# Side-chain preferences of a minibinder against a GIY-YIG protein

The target was a GIY-YIG domain-containing protein from Bacillota, possibly one domain of a longer chain. Its site combined a helical face, presenting K56, Q57, M60, K61, E63, Y64 and K67, with a strand running from Y15 to T19 and nearby N20, R25, G35 and A36.

Target sequence: MCYTYILKCSDGTYYTGWTNDLDKRLKAHNGGKSGAKYTRNRRPVTLVYYEEFQGKQEAMKREYAIKQLTRKEKENLIKENNMQQKDSQDTERGSEQNQNL

The 81-residue starting minibinder: QSVLELKLRVARKFINGLALYRKGRPEEFFNFLNVVENQRSKVPKDIMKLYDEGMEIFQEQDAKKTKKFLNKLRRVYKELQ

Structure prediction before any mutation:
């Protein structure tokens, strides 16, 4: 699995990247001389968005597309994902009943 | 096709594809990556090592390291012609 992700930096800016190991990459962004130059100067960074892909190419295409978005468009993307994540949690508990409808 | 010819092709596609990527034309670079990744088991290990080095540097989004790597590729390309 590969991932496209957005970090929120300590100065409120966003960093977009891709990885094949999300936990390892987030630790690298917050630790030592690792991560990226942009995030090293803006720690701590927090994960605010991710998408899963089967391959590296798809994750990198999505990273490129997200980097073209304005700040407002990125914030809308993050908001919609959080709403869908909330709906999925509700769906996992109540969706077996809803899917039967 | 010799291993050297394949190495030259990979180096050329990396250099040219990334140059277009920086100009806002990423498609050739993504197509190159797709071809290499789909054939990873068939590509000689020393060529895959060079490719993987480039991908790691690209992932870091570090302009200085990227420039150094591209110069390395250009040297390899020149030496093998």

Every structure here was computed, and every verdict on binding was a prediction drawn from a modelled interface, not a measurement. At each step, substitutions were made in the incumbent, the best design so far, and judged against it.

## 1. N34L and E56D

Binder N34, on helix 2, lay against target Q57, while binder E56, on helix 3, had no steady partner. The pair was predicted to be binding-neutral and was not kept. Leucine still met Q57 and aspartate stayed unengaged, suggesting that the Q57 contact did not require an amide.

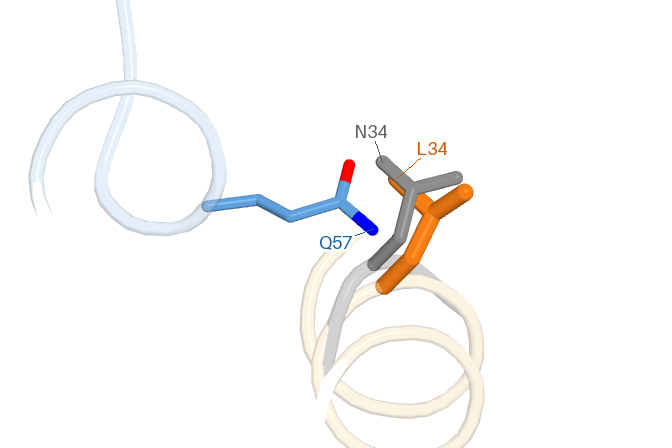
N34L beside target Q57, with the old side chain gray, the new one orange and the target blue. Each close-up shows one of several predicted models, with close polar atoms joined by dashes; some don't hold up in repeat predictions, and the text doesn't count them.

## 2. L33V and Q61E

Binder L33, on helix 2, touched target M60. The binder's loop residue Q61 rested on target Y15 and hydrogen-bonded to Y15, E63, K67 and the T16 backbone. The variant was classed as affinity-enhancing in the prediction and became the incumbent.

Valine kept the M60 contact, and binder F29 joined it. Glutamate retained the Y15 hydrogen bond and formed a salt bridge with K67, but sat near the like-charged E63. The smaller valine may have let helix 2 settle better, though this step could not separate the substitutions.

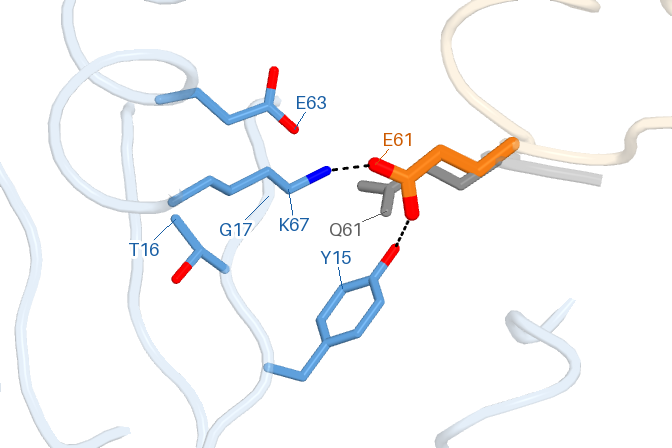
Q61E among target Y15, T16, G17, E63 and K67.

## 3. F58L and Q59M

On binder helix 3, F58 touched target M60, while Q59 lay against target W18 and hydrogen-bonded to its backbone. Predicted engagement improved, and both substitutions were carried forward.

Leucine made no steady contact. Methionine lay across target W18 and T19, with its backbone hydrogen-bonded to R25. Helix 3 perhaps fitted the strand better, but either change could have been responsible.

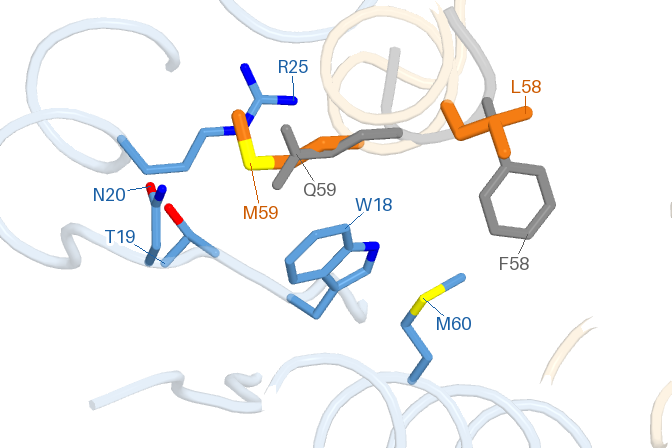
Q59M and F58L with target W18, T19, N20, R25 and M60.

## 4. F30E

Binder F30, on helix 2, packed against target M60, K61 and Y64, and its backbone hydrogen-bonded to Q57. Glutamate was predicted to strongly disfavor complex formation and was rejected. It kept Q57 and K61 but lost M60 and Y64, probably because a carboxylate is costly to bury against nonpolar surface.

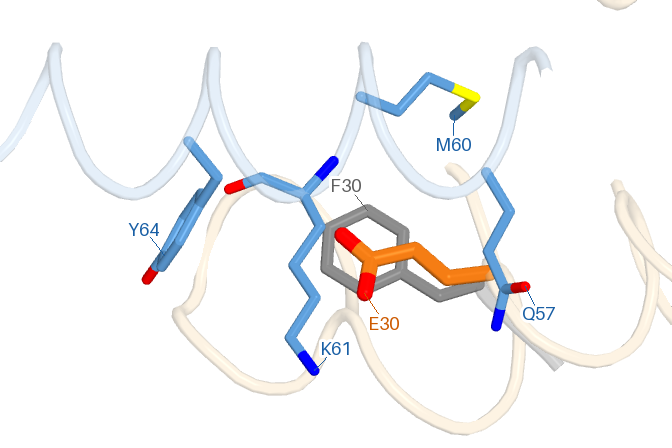
F30E facing target Q57, M60, K61 and Y64.

## 5. P26I

Binder P26, on helix 2, sat against target Y64. With isoleucine there, binding was expected to be severely compromised, so proline stayed. The variant could not be placed reliably on the target. Proline's compact ring and constrained backbone may both have mattered.

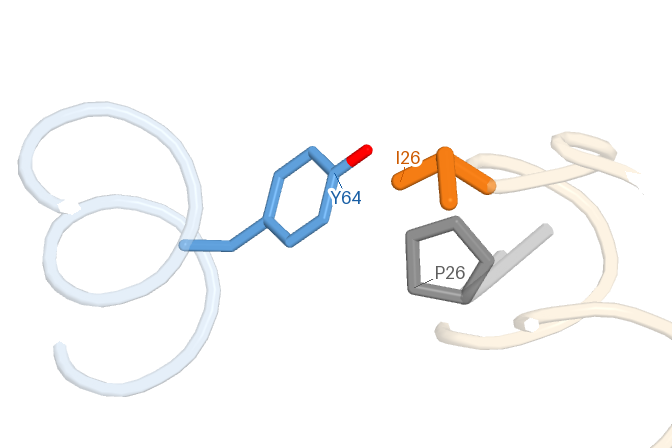
P26I beside target Y64.

## 6. F30D and E60L

Binder F30 covered target M60, K61 and Y64, whereas binder E60, on helix 3, only grazed target Y15, R25, G35 and A36. The complex was predicted to form far less readily, and the incumbent stood. No dependable binding geometry emerged. Given step 4, the acid at position 30 was the likelier cause.

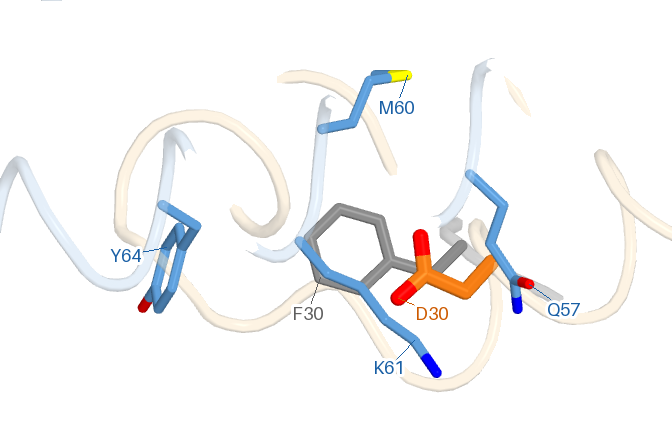
F30D laid onto the earlier design's pose, with target Q57, M60, K61 and Y64.

## 7. F30N and V33L

Binder V33 touched target Q57 and M60, sharing the latter with binder F30. The pair was a large predicted loss for binding and was dropped. Its placement was uncertain, so contacts offered no explanation. Even an uncharged polar residue may have been unsuitable at position 30, although restoring L33 could have contributed.

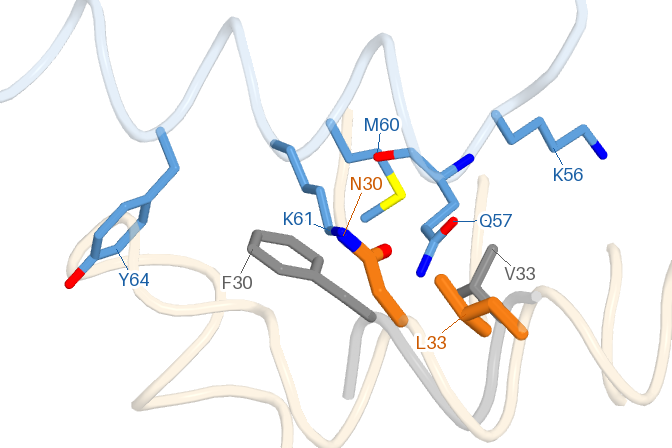
F30N and V33L laid onto the earlier design's pose, with target K56, Q57, M60, K61 and Y64.

## 8. F30L and E37D

Binder F30 spanned target M60, K61 and Y64; farther along helix 2, E37 packed and formed a salt bridge with target K56. The prediction classed this variant as affinity-neutral, leaving the incumbent in place.

Leucine held M60 and K61, though not Y64 or the Q57 bond. Aspartate kept the salt bridge, and binder M55 gained contact with K56. Hydrophobic character at position 30 seemed more important than aromaticity.

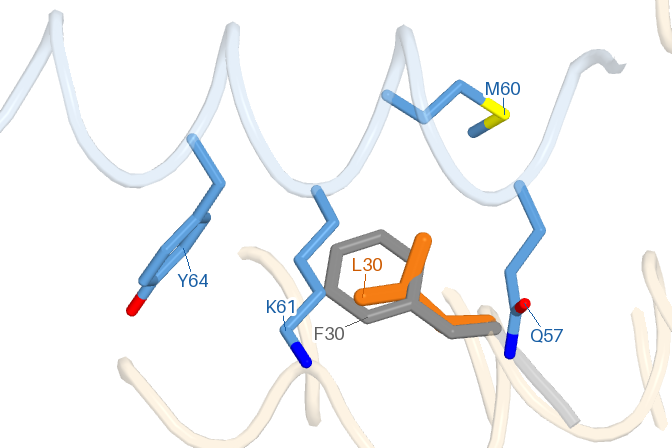
F30L with target Q57, M60, K61 and Y64.

## 9. E61Q

Binder E61 bonded to target Y15 and K67 while lying near E63. Returning to glutamine improved predicted engagement, giving a new incumbent.

The amide packed against target Y15 and hydrogen-bonded to Y15, E63, K67 and the T16 backbone. Donating as well as accepting hydrogen bonds, without repelling E63, apparently outweighed the salt bridge. This also pointed to L33V as the helpful half of step 2.

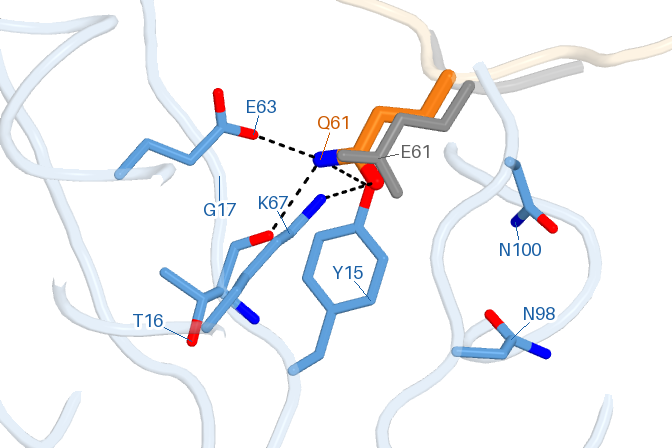
E61Q with target Y15, T16, G17, E63, K67, N98 and N100.

## 10. F29M and R40Y

On binder helix 2, F29 touched target M60, and R40 sat near the similarly charged target K56. Together the substitutions were predicted to heavily disfavor association, and neither was kept. With no trustworthy model of the complex, the cause remained unresolved; removing a like charge had evidently not sufficed.

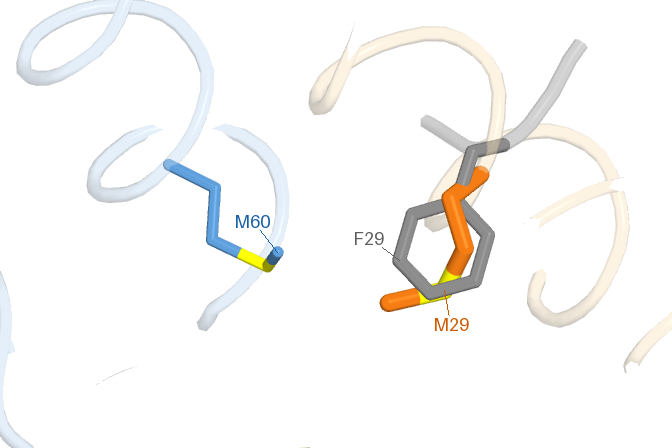
F29M beside target M60.

## 11. N34L and M59E

Binder N34 met target Q57, and binder M59 lay over target W18 and T19. Binding was expected to be essentially untouched, so the incumbent remained.

Both replacements preserved that packing. Glutamate added a hydrogen bond to T19, while binder F30 lost its backbone bond to Q57. Position 59 seemed to accept a charged tip on a flexible side chain.

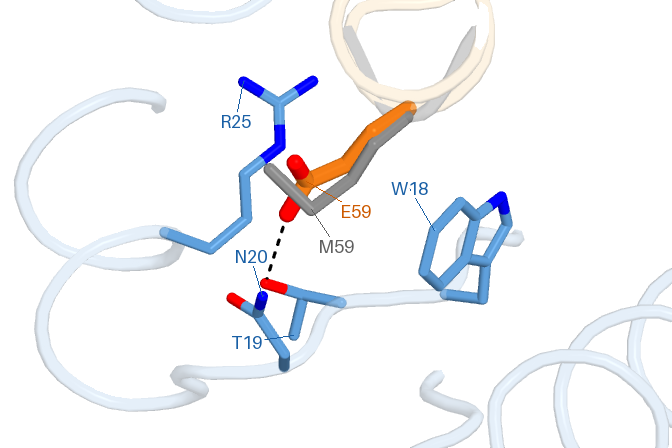
M59E with target W18, T19, N20 and R25.

## 12. F30H and M59Y

Binder F30 covered the patch around target M60, and binder M59 covered target W18 and T19. The modelled complex was expected to form much less readily, and the pair was discarded. No reliable pose was obtained. Histidine's polarity fitted the pattern at position 30, but the bulky tyrosine could also have interfered.

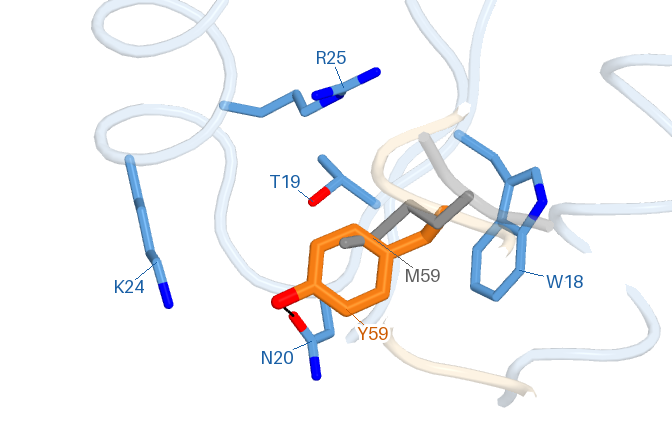
M59Y with target W18, T19, N20, K24 and R25.

## 13. M59Q and Q61T

Binder M59 touched target W18 and T19, while binder Q61 linked target Y15, T16, E63 and K67. This was a predicted loss for binding and was not adopted.

Glutamine at 59 retained the packing and added a T19 hydrogen bond, but threonine kept only the Y15 bond. Its shorter reach was the more plausible cause.

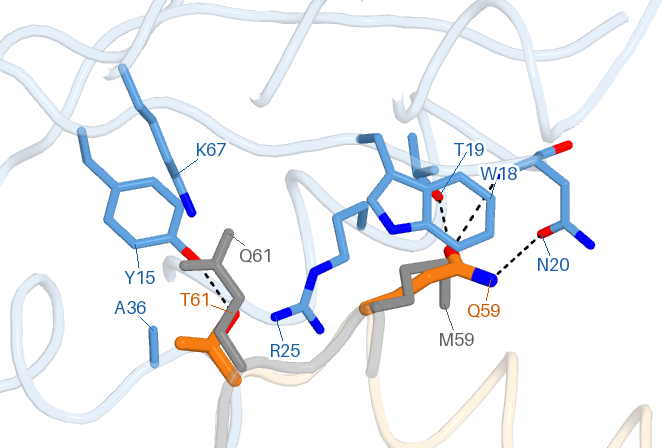
M59Q and Q61T with target Y15, W18, T19, N20, R25, A36 and K67.

## 14. P26D and D52E

Binder P26 rested on target Y64, and binder D52, on helix 3, brushed target K56. The variant was predicted to be strongly affinity-reducing and was set aside.

Neither new residue held a steady contact, and binder F30 also lost Y64. New contacts from binder R22, E27 and F30 to target Y64, K61 and Q57, respectively, did not compensate. Step 5 made losing proline the leading explanation.

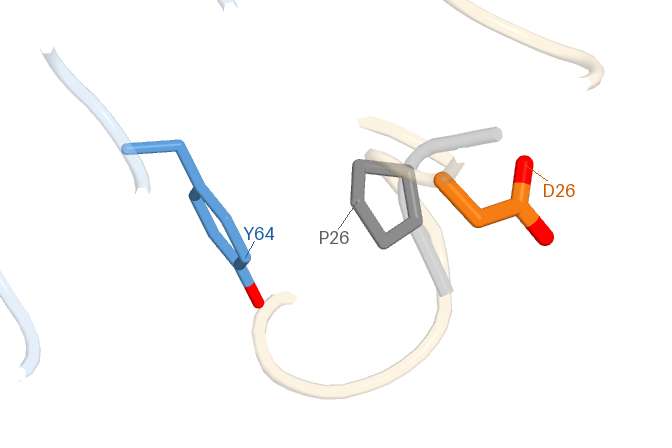
P26D beside target Y64.

## 15. F29L and M59Q

Binder F29 contacted target M60, and binder M59 contacted target W18 and T19. Predicted engagement was comparable to the incumbent's, and nothing was carried forward.

Leucine still reached M60. Glutamine preserved the packing and added hydrogen bonds to target T19 and N20, which perhaps only replaced bonds to water.

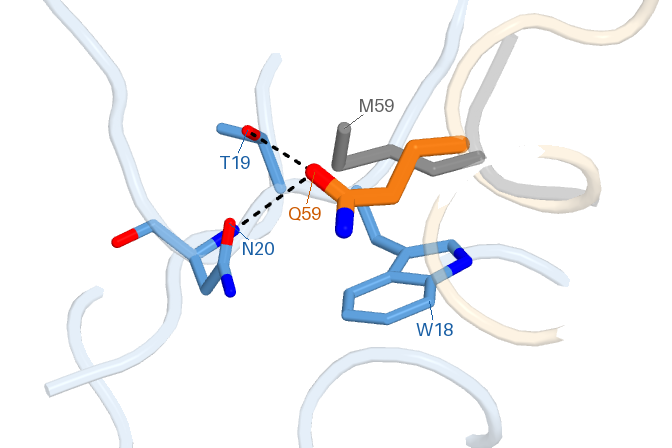
M59Q with target W18, T19 and N20.

## 16. V33T and D52E

Binder V33 packed against target Q57 and M60, while binder D52 scarcely reached target K56. The pair was predicted to sharply disfavor complex formation and was rejected.

Threonine only skimmed Q57 and M60, and binder F30 lost its Q57 bond. Glutamate gained a K56 salt bridge, and binder G24 a backbone bond to target Y64. Exchanging a valine methyl for a hydroxyl probably weakened nonpolar packing, although D52E, present in both this loss and step 14, could not be cleared.

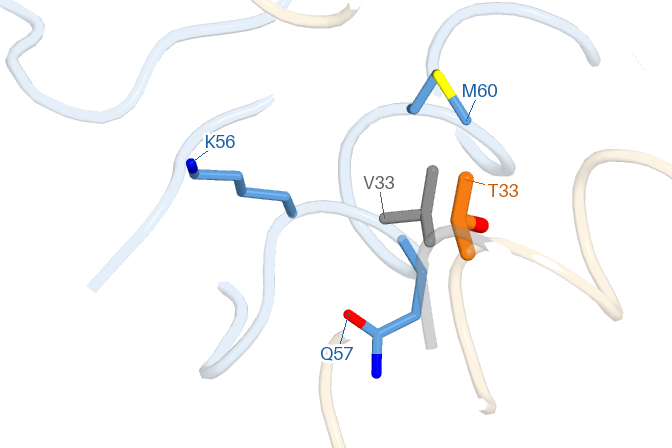
V33T with target K56, Q57 and M60.

## 17. F29Y and M59E

Binder F29 lay on target M60, and binder M59 on target W18 and T19. With both replaced, binding was expected to be badly compromised, and the incumbent held.

Tyrosine still touched M60, but glutamate left W18 and T19 for a salt bridge with target R25 and a backbone bond to Y15. Because M59E had been tolerated in step 11, suspicion fell on the added hydroxyl or on the combination.

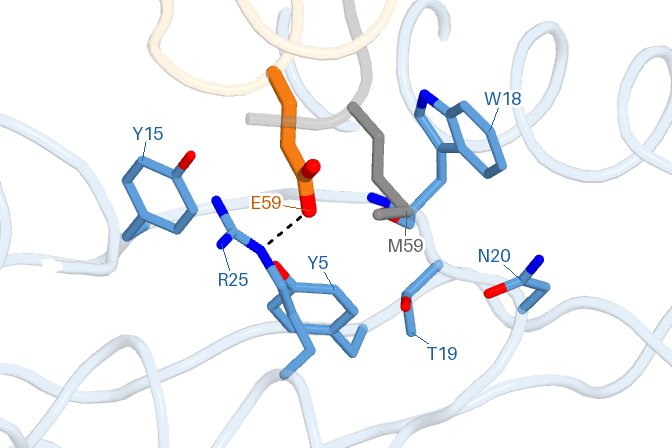
M59E with target Y5, Y15, W18, T19, N20 and R25.

## The best design and what the target favored

The best design came from step 9. It carried L33V, F58L and Q59M, and its predicted binding was far better than the start's.

Final sequence: QSVLELKLRVARKFINGLALYRKGRPEEFFNFVNVVENQRSKVPKDIMKLYDEGMEILMEQDAKKTKKFLNKLRRVYKELQ

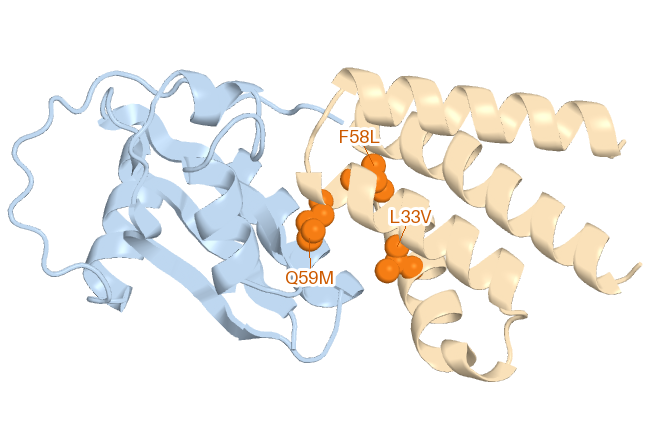
The final complex, with the target pale blue, the binder pale orange and side chains differing from the start as orange spheres.

The predictions favored nonpolar cover over target M60 and Y64. On the binder, that meant proline at 26, which shared Y64 with Y21, phenylalanine or leucine at 29 and 30, and valine at 33. They also favored glutamine at binder position 61, long enough and neutral enough to link target Y15, T16, E63 and K67. Elsewhere the binder had more latitude: methionine, glutamine or glutamate at 59, asparagine or leucine at 34, and either acid at 37 opposite target K56.

The predictions argued against polar or charged side chains at binder position 30, replacing P26, and making Q61 acidic or shorter. Hydroxyl groups at 29 and 33 also looked best avoided, although that evidence came only from paired substitutions.